# Minibinder variants against a YbaB/EbfC family protein

The target is a YbaB/EbfC family nucleoid-associated protein from Bacillota.

Target sequence: MFNMGMLMEQIQAEITALQNRLENTTFEGAAHEGKVKAWANGLQMLVALDVSPEIIRGLPPAELSEAVVAACNAALKQARLELNKEIARLTGGNLELGRYPNLD

Starting minibinder: SNSLFSKGGPATVTEEQFQSAVDAAREFLDQAEEMAEESGDEEALEKVEFLKELLDYAEANPDDPNSGFAIIMIIAYAYEIAQAIENN

Modelled complex:
């Protein structure tokens, strides 16, 4: 027997599970030969940044800023790629007439 | 996106990307509805109607952090409904 309340509960539970999984999964990005690293989670939030001490001493501020941005963007790109893979998994790939929206 | 320093929360999709997701979900639901109508599957039609209402809510509330996830789940459920009808 179909029950609207049960369907709503299933959808809510699946949303919560997806959110928790994405929040707790991290993706690394790096720049400047790995001396600047950033991590983003699957909810597209930056969660950590690591800058090598020797970089801090030896790099002009503008170049350091560029490396930080590059590392952060690389981490966020990996997070978006994994989100797209998760969407593909959840929706069974392509239906005959449609494709997933581009969430990049 | 470097939205770590933004008050808006996690990195967000653009308005255009959000609307594309809504449009895709509606296309999937329209297909599932047509299949359910042709097969006479009343339970599938009720599920599609409910999912369309949920999609309308998500479209009207783009700032709700659950709206994007709801759209993804709607697509997944529409696909599952279509598969169930084909397997009958």
């Amino acid at each position: 027997m179909f029950n609207m309340g049960m369907l709503m509960e299933q959808i809510q539970a699946e949303i919560t599970a997806l959110q928790n999984r994405l929040e707790n999964t991290t993706f690394e990005g790096a720049a400047h030969e790995g001396k600047v690293k950033a991590w983003a989670n699957g909810l597209q939030m930056l969660v950590a940044l690591d800058v090598s001490p020797e970089i801090i001493r030896g790099l002009p501020p503008a170049e350091l800023s560029e490396a930080v941005v590059a590392a952060c963007n690389a981490a966020l790109k990996q997070a978006r790629l994994e989100l797209n893979k998760e969407i593909a998994r959840l929706t069974g790939g392509n239906l005959e007439l449609g494709r997933y929206p581009n969430l990049d | 996106s470097n939205s770590l320093f933004s008050k808006g929360g996690p990195a967000t999709v653009t308005e255009e990307q959000f609307q594309s997701a809504v449009d895709a979900a509606r296309e999937f639901l329209d297909q599932a509805e047509e299949m359910a109508e042709e097969s006479g599957d009343e339970e599938a039609l009720e599920k599609v109607e409910f999912l369309k209402e949920l999609l309308d809510y998500a479209e009207a509330n783009p700032d709700d952090p659950n709206s994007g996830f709801a759209i993804i789940m709607i697509i997944a459920y529409a696909y599952e409904i279509a598969q169930a009808i084909e397997n009958n």

Every structure and binding outcome here comes from prediction, and none has been measured.

## Step 1: A11T/Q31V/E43L

With A11T/Q31V/E43L, the binder is predicted to bind worse than the starting design, which remains the current lead. Before the change, its loop residue A11 rests against target Q44, E43 in helix 2 lies against target F2, and Q31 in helix 1 has no consistent partner. The variant cannot be placed reliably on the target, so the contacts do not reveal which mutation is responsible.

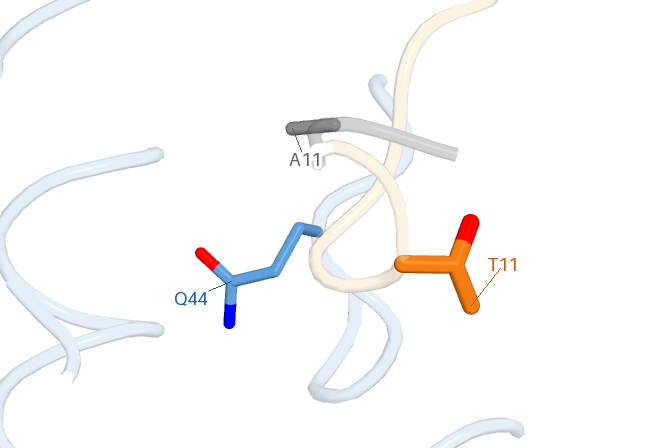
A11T near target Q44, with the variant overlaid on the earlier pose, the old side chain gray, the new one orange and target residues blue. Only one of the repeated predictions is pictured each time, with dashes for its possible hydrogen bonds; a bond that most other predictions lack is treated as absent in the text.

## Step 2: F50E/Y77E

The F50E/Y77E variant is expected to be a weaker binder and is dropped. F50 in helix 2 normally covers target M4, L7 and M8, while Y77 in helix 3 lies across target L7, I11 and E14, hydrogen bonding to the last. No dependable pose emerges for the variant. Glutamates probably suit this greasy surface poorly, and E77 may also repel target E14.

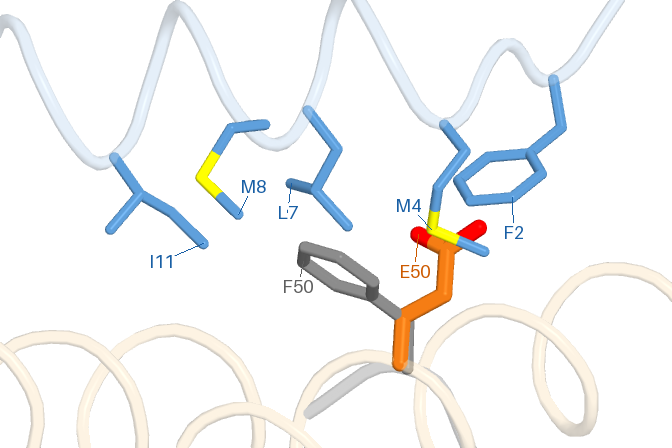
F50E overlaid on the earlier pose, with target F2, M4, L7, M8 and I11.

## Step 3: A21W

A21W is predicted to bind better and becomes the current lead. The alanine in helix 1 makes no lasting contact, whereas tryptophan reaches target I87, L95 and L97 and hydrogen bonds to the backbone of target E96. The binder shifts, and its E46 draws back from target F2. Covering the hydrophobic patch with a large ring plausibly outweighs that loss.

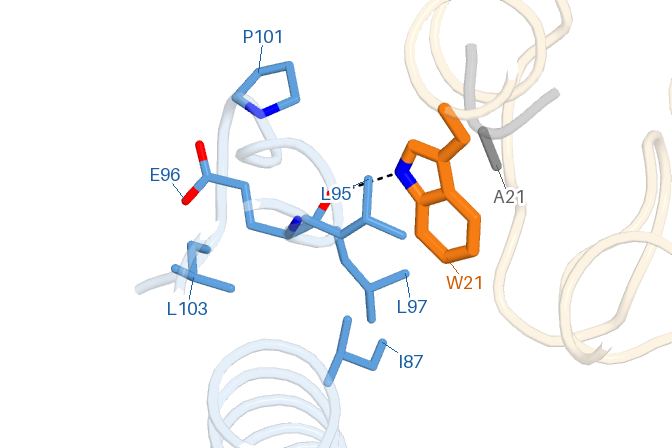
A21W among target residues including I87, L95, E96 and L97.

## Step 4: E46D/L54F/I71T

E46D/L54F/I71T is expected to make a weaker binder, so the current lead stands. In that lead, L54 of helix 2 sits against target I11, E46 only grazes target F2 and M4, and I71 of helix 3 brushes target L95. The variant's placement is uncertain. Phenylalanine might crowd the interface, or threonine might loosen helix 3, but the effects cannot be separated.

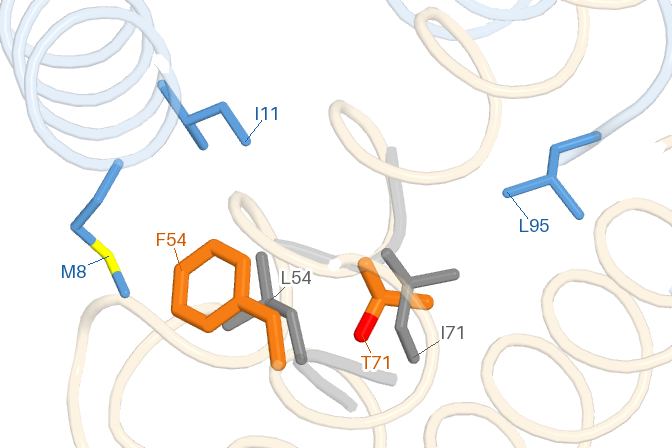
L54F and I71T with target M8, I11 and L95.

## Step 5: I72Y

The single mutation I72Y is predicted to bind far worse and is discarded. I72 in helix 3 nestles against target I87 and L90, and with tyrosine there the binder finds no convincing pose. The likely reason is that this hydrophobic site has little room for a long ring tipped with a polar hydroxyl.

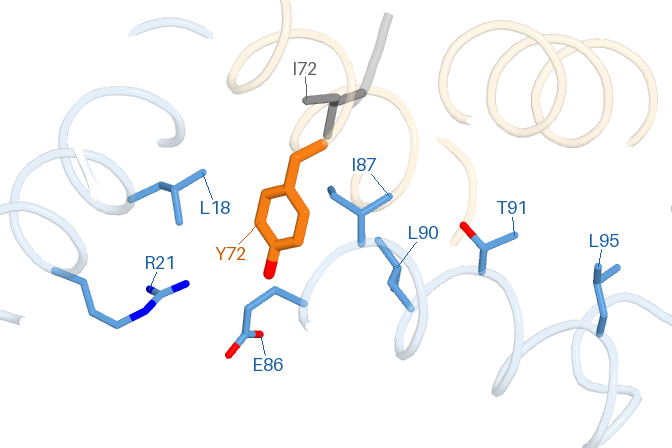
I72Y with nearby target residues including L18, I87, L90 and L95.

## Step 6: T12L/E80R

With T12L/E80R, the design is expected to be a stronger binder, and both mutations carry forward. Loop residue T12 only skims target Y100, while leucine settles against target L83 as the pose shifts. In helix 3, E80 has no regular partner, but arginine forms a salt bridge with target E14. The hydrophobic contact, the charge pairing or both could account for the gain.

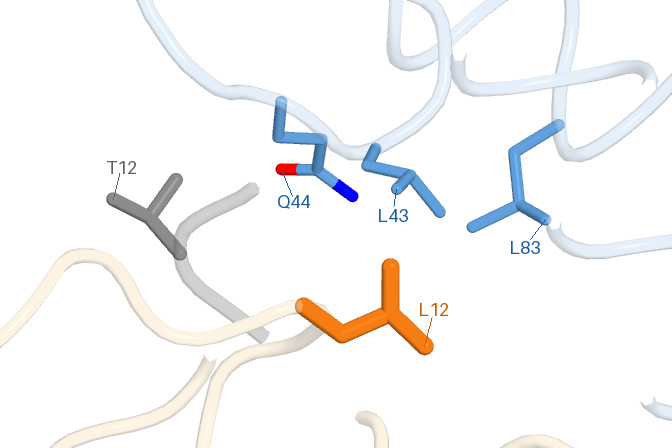
T12L near target L43, Q44 and L83, with the old binder overlaid on the new pose.

## Step 7: L51E

L51E is predicted to bind worse than the current lead and is not kept. L51 in helix 2 makes only glancing contact with target I11, and glutamate makes none that persists. So small a change at the interface explains little, though a charge here may disturb the packing of the binder's own helices.

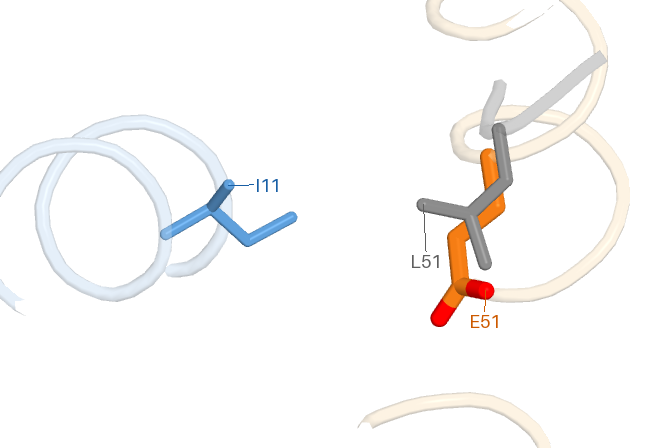
L51E beside target I11.

## Step 8: A24Q

A stronger binder is expected from A24Q, which takes over as the current lead. Alanine at this helix 1 position does not engage the target, but the longer glutamine reaches target L95, which may explain the gain. Elsewhere, binder T14 meets target Y100, and binder L12 lets go of target L83.

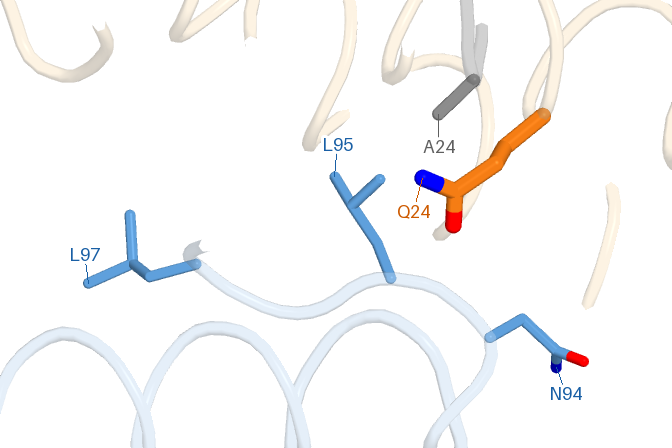
A24Q with target N94, L95 and L97.

## Step 9: N66M

N66M leaves predicted binding about the same, so the current lead keeps its asparagine. In helix 3, methionine trades a hydrogen bond to target Q19 for packing against that same residue. Binder L12 gains a backbone hydrogen bond with target Q44 and contact with target L83, and binder F69 meets target L43. These gains may simply offset the lost bond.

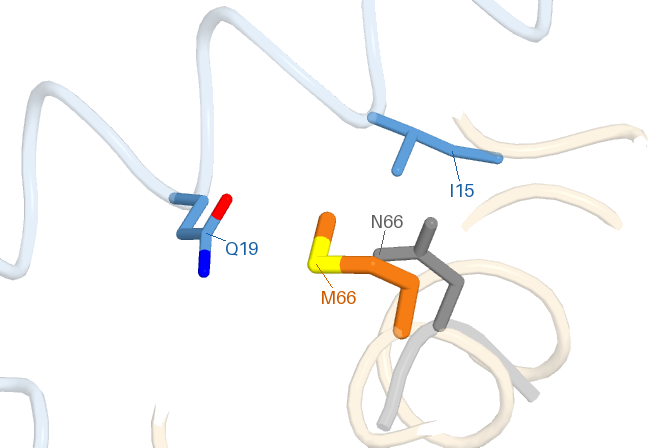
N66M next to target I15 and Q19.

## Step 10: Q17E/W21A/I75V

Q17E/W21A/I75V is predicted to bind better and becomes the current lead. In helix 1, Q17 only brushes target E96 and G98, whereas glutamate lies against G98 and forms a salt bridge with target R80. Returning to A21 gives up the tryptophan's packing and hydrogen bond, leaving faint contact with target L95 and L97. In helix 3, V75 retains target T91 and L95 and adds N94.

Binder Q24 now hydrogen bonds to the backbone of target E96, and binder V13 and F69 reach target L97 and L43, respectively. Other residues thus appear to take over part of the tryptophan's role, although no single mutation can be credited.

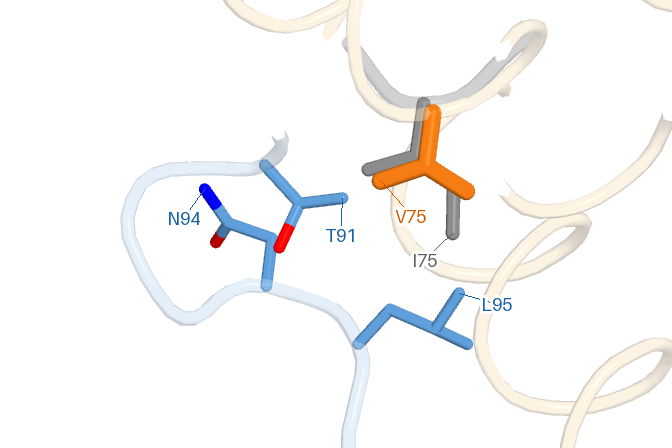
I75V with target T91, N94 and L95.

## Step 11: A76V/Y79P

The A76V/Y79P variant is expected to be a much weaker binder and is set aside. In helix 3, V76 keeps alanine's contact with target L90 and adds T91. P79 loses the tyrosine's hold on target T91 and G92 and scarcely reaches N94. Other contacts rearrange, with binder I72 leaving target L95, for example. Proline's tendency to break helices is a plausible cause, but crowding by valine could contribute.

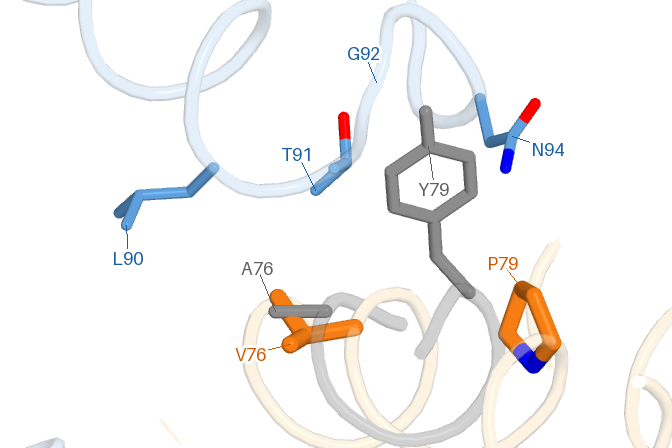
A76V and Y79P with target L90, T91, G92 and N94.

## Step 12: E46L/F69S/I72R

With E46L/F69S/I72R, the design is predicted to bind far worse, and the current lead is unchanged. Binder E46 hardly meets target M4, but in helix 3, F69 spans target I15, L18, Q19 and L43, and I72 contacts target I87 and L95. The variant has no trustworthy pose. Serine probably leaves a gap, while arginine would bring charge into a hydrophobic site.

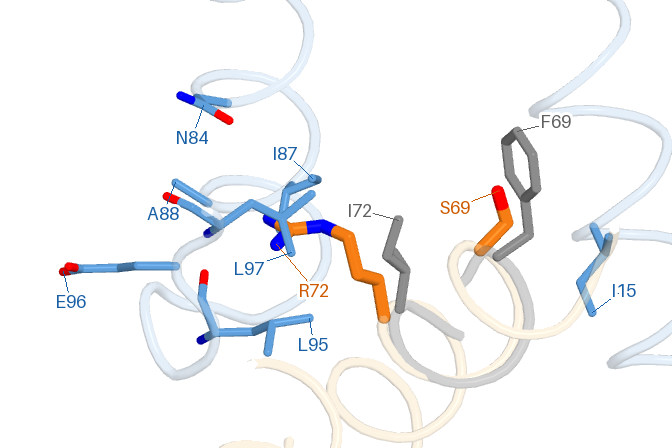
I72R and F69S overlaid on the earlier pose, with target residues including I15, I87 and L95.

## Step 13: F5L/Y77R

F5L/Y77R is predicted to bind about as well as the current lead and is not adopted. Loop residue F5 touches target Q12 and I15, which leucine fails to do. R77 keeps the tyrosine's contact with target L7 but not I11, and it hydrogen bonds to target Q10 and forms a salt bridge with target E14. These polar contacts may balance the losses, which include the bridge from binder E17 to target R80.

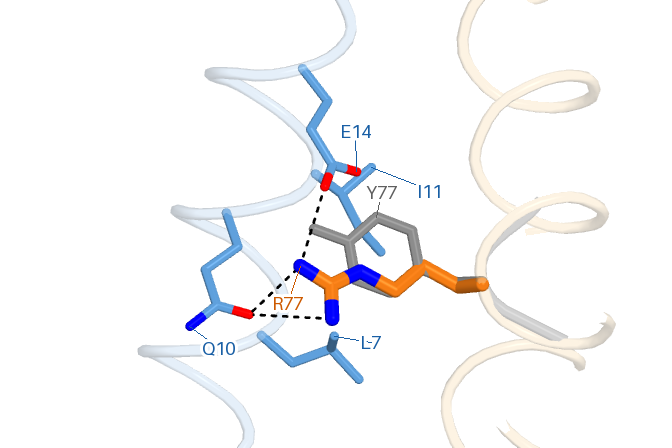
Y77R with target L7, Q10, I11 and E14.

## Step 14: K47R/I71F

A far weaker binder is expected from K47R/I71F, so neither mutation is retained. In the current lead, K47 of helix 2 lies along target F2 and L7, and I71 touches target L95. Both replacements keep the side chain's general character while adding bulk, which suggests crowding. Without a reliable pose for the variant, the cause stays open.

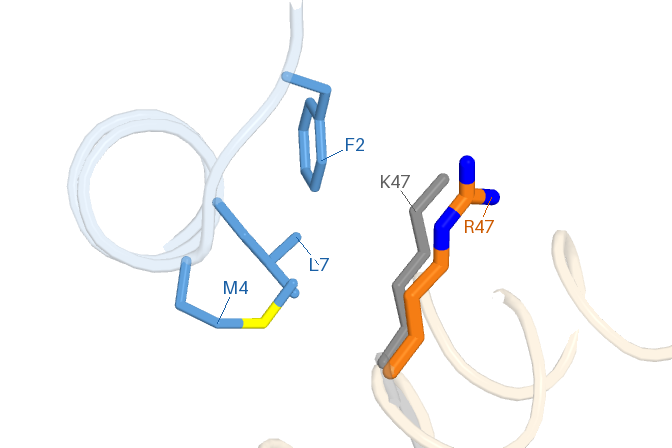
K47R overlaid on the earlier pose, with target F2, M4 and L7.

## Step 15: L12V/Y77F/Y79I

L12V/Y77F/Y79I is predicted to bind worse and is dropped. V12 preserves leucine's contacts with target R80 and L83 and adds L43. F77 still covers target L7, I11 and E14 and also touches Q10, but it cannot hydrogen bond to E14. I79 holds target T91 and loses G92. The missing hydroxyl at binder position 77 and the smaller side chain at 79 are both candidates for the decline.

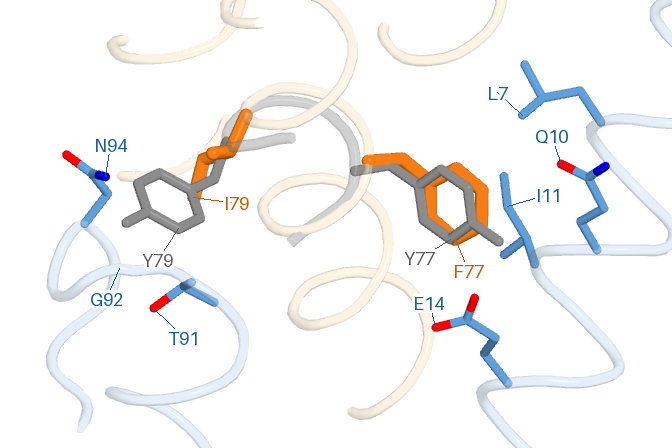
Y77F and Y79I with target residues including L7, I11, E14, T91 and G92.

## Step 16: A70L

A70L makes no clear difference to predicted binding, and the current lead stays. Leucine turns a marginal contact between helix 3 and target I15 into full packing. However, binder E17 loses its salt bridge with target R80, and binder L54 and F69 lose target I11 and L43, respectively, perhaps cancelling the benefit.

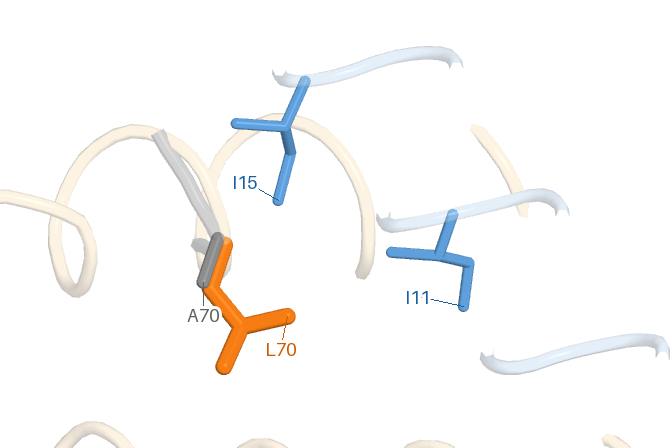
A70L beside target I11 and I15.

## Step 17: F69R/Y77F

The F69R/Y77F variant is expected to be a weaker binder and is not kept. R69 stays against target I15 and Q19 but gives up L18 and L43, while F77 again lacks the hydrogen bond to target E14. Binder E17 gains a hydrogen bond to the backbone of target G98, but polar links to target R80 and Q19 disappear. Poorer hydrophobic coverage and lost polar contacts may both matter.

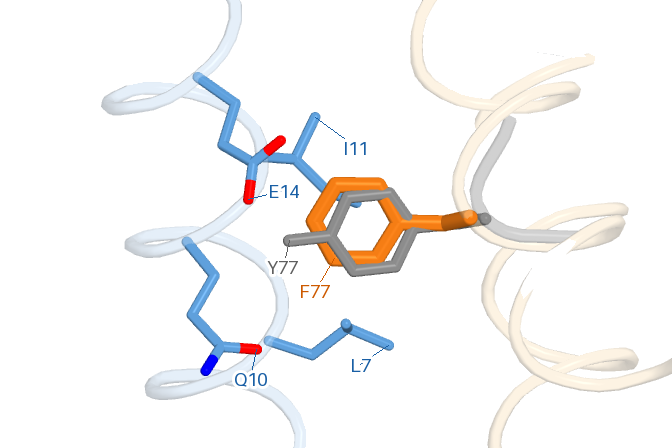
Y77F with target L7, Q10, I11 and E14.

## The overall lead

The best design is the one from step 10, which carries T12L/Q17E/A24Q/I75V/E80R relative to the start. It is predicted to bind far better than the starting design, and its interface is modelled with confidence.

Final sequence: SNSLFSKGGPALVTEEEFQSAVDQAREFLDQAEEMAEESGDEEALEKVEFLKELLDYAEANPDDPNSGFAIIMIVAYAYRIAQAIENN

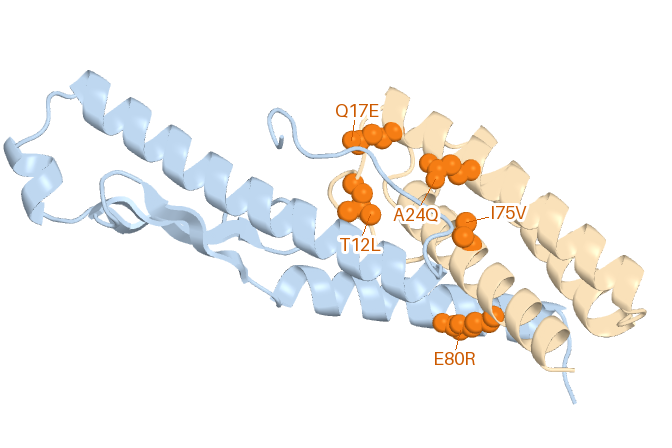
The whole final complex, with the target pale blue, the binder pale orange and side chains that differ from the start as orange spheres.

## What this target wants from a binder

The predictions favor a hydrophobic face built on binder helices 2 and 3. F50, L54, F69, M73 and Y77 supply aromatic and aliphatic side chains to the target's helical surface from M4 to Q19. Binder I72, V75, A76 and Y79 meet the target stretch from I87 to L95, with compact aliphatic residues at 72, 75 and 76 and a ring at 79.

Around that face, the favored designs pair charges: binder R80 with target E14, and binder E17 with target R80. They also place a leucine at binder position 12 against target L83 and reach target L95 and the E96 backbone from helix 1, through W21 or Q24. Binder position 77 seems to suit a side chain that both packs and bonds to target E14, as tyrosine and arginine do.

The predictions disfavor tyrosine at binder position 72 and glutamate at 51, each tested alone. Combined mutations also argue, less directly, against glutamates at 50 and 77, serine or arginine at 69, arginine at 72, extra bulk at 47 and 71, and proline at 79. Added hydrophobic contact is not enough by itself, since N66M and A70L each gain some without improving predicted binding.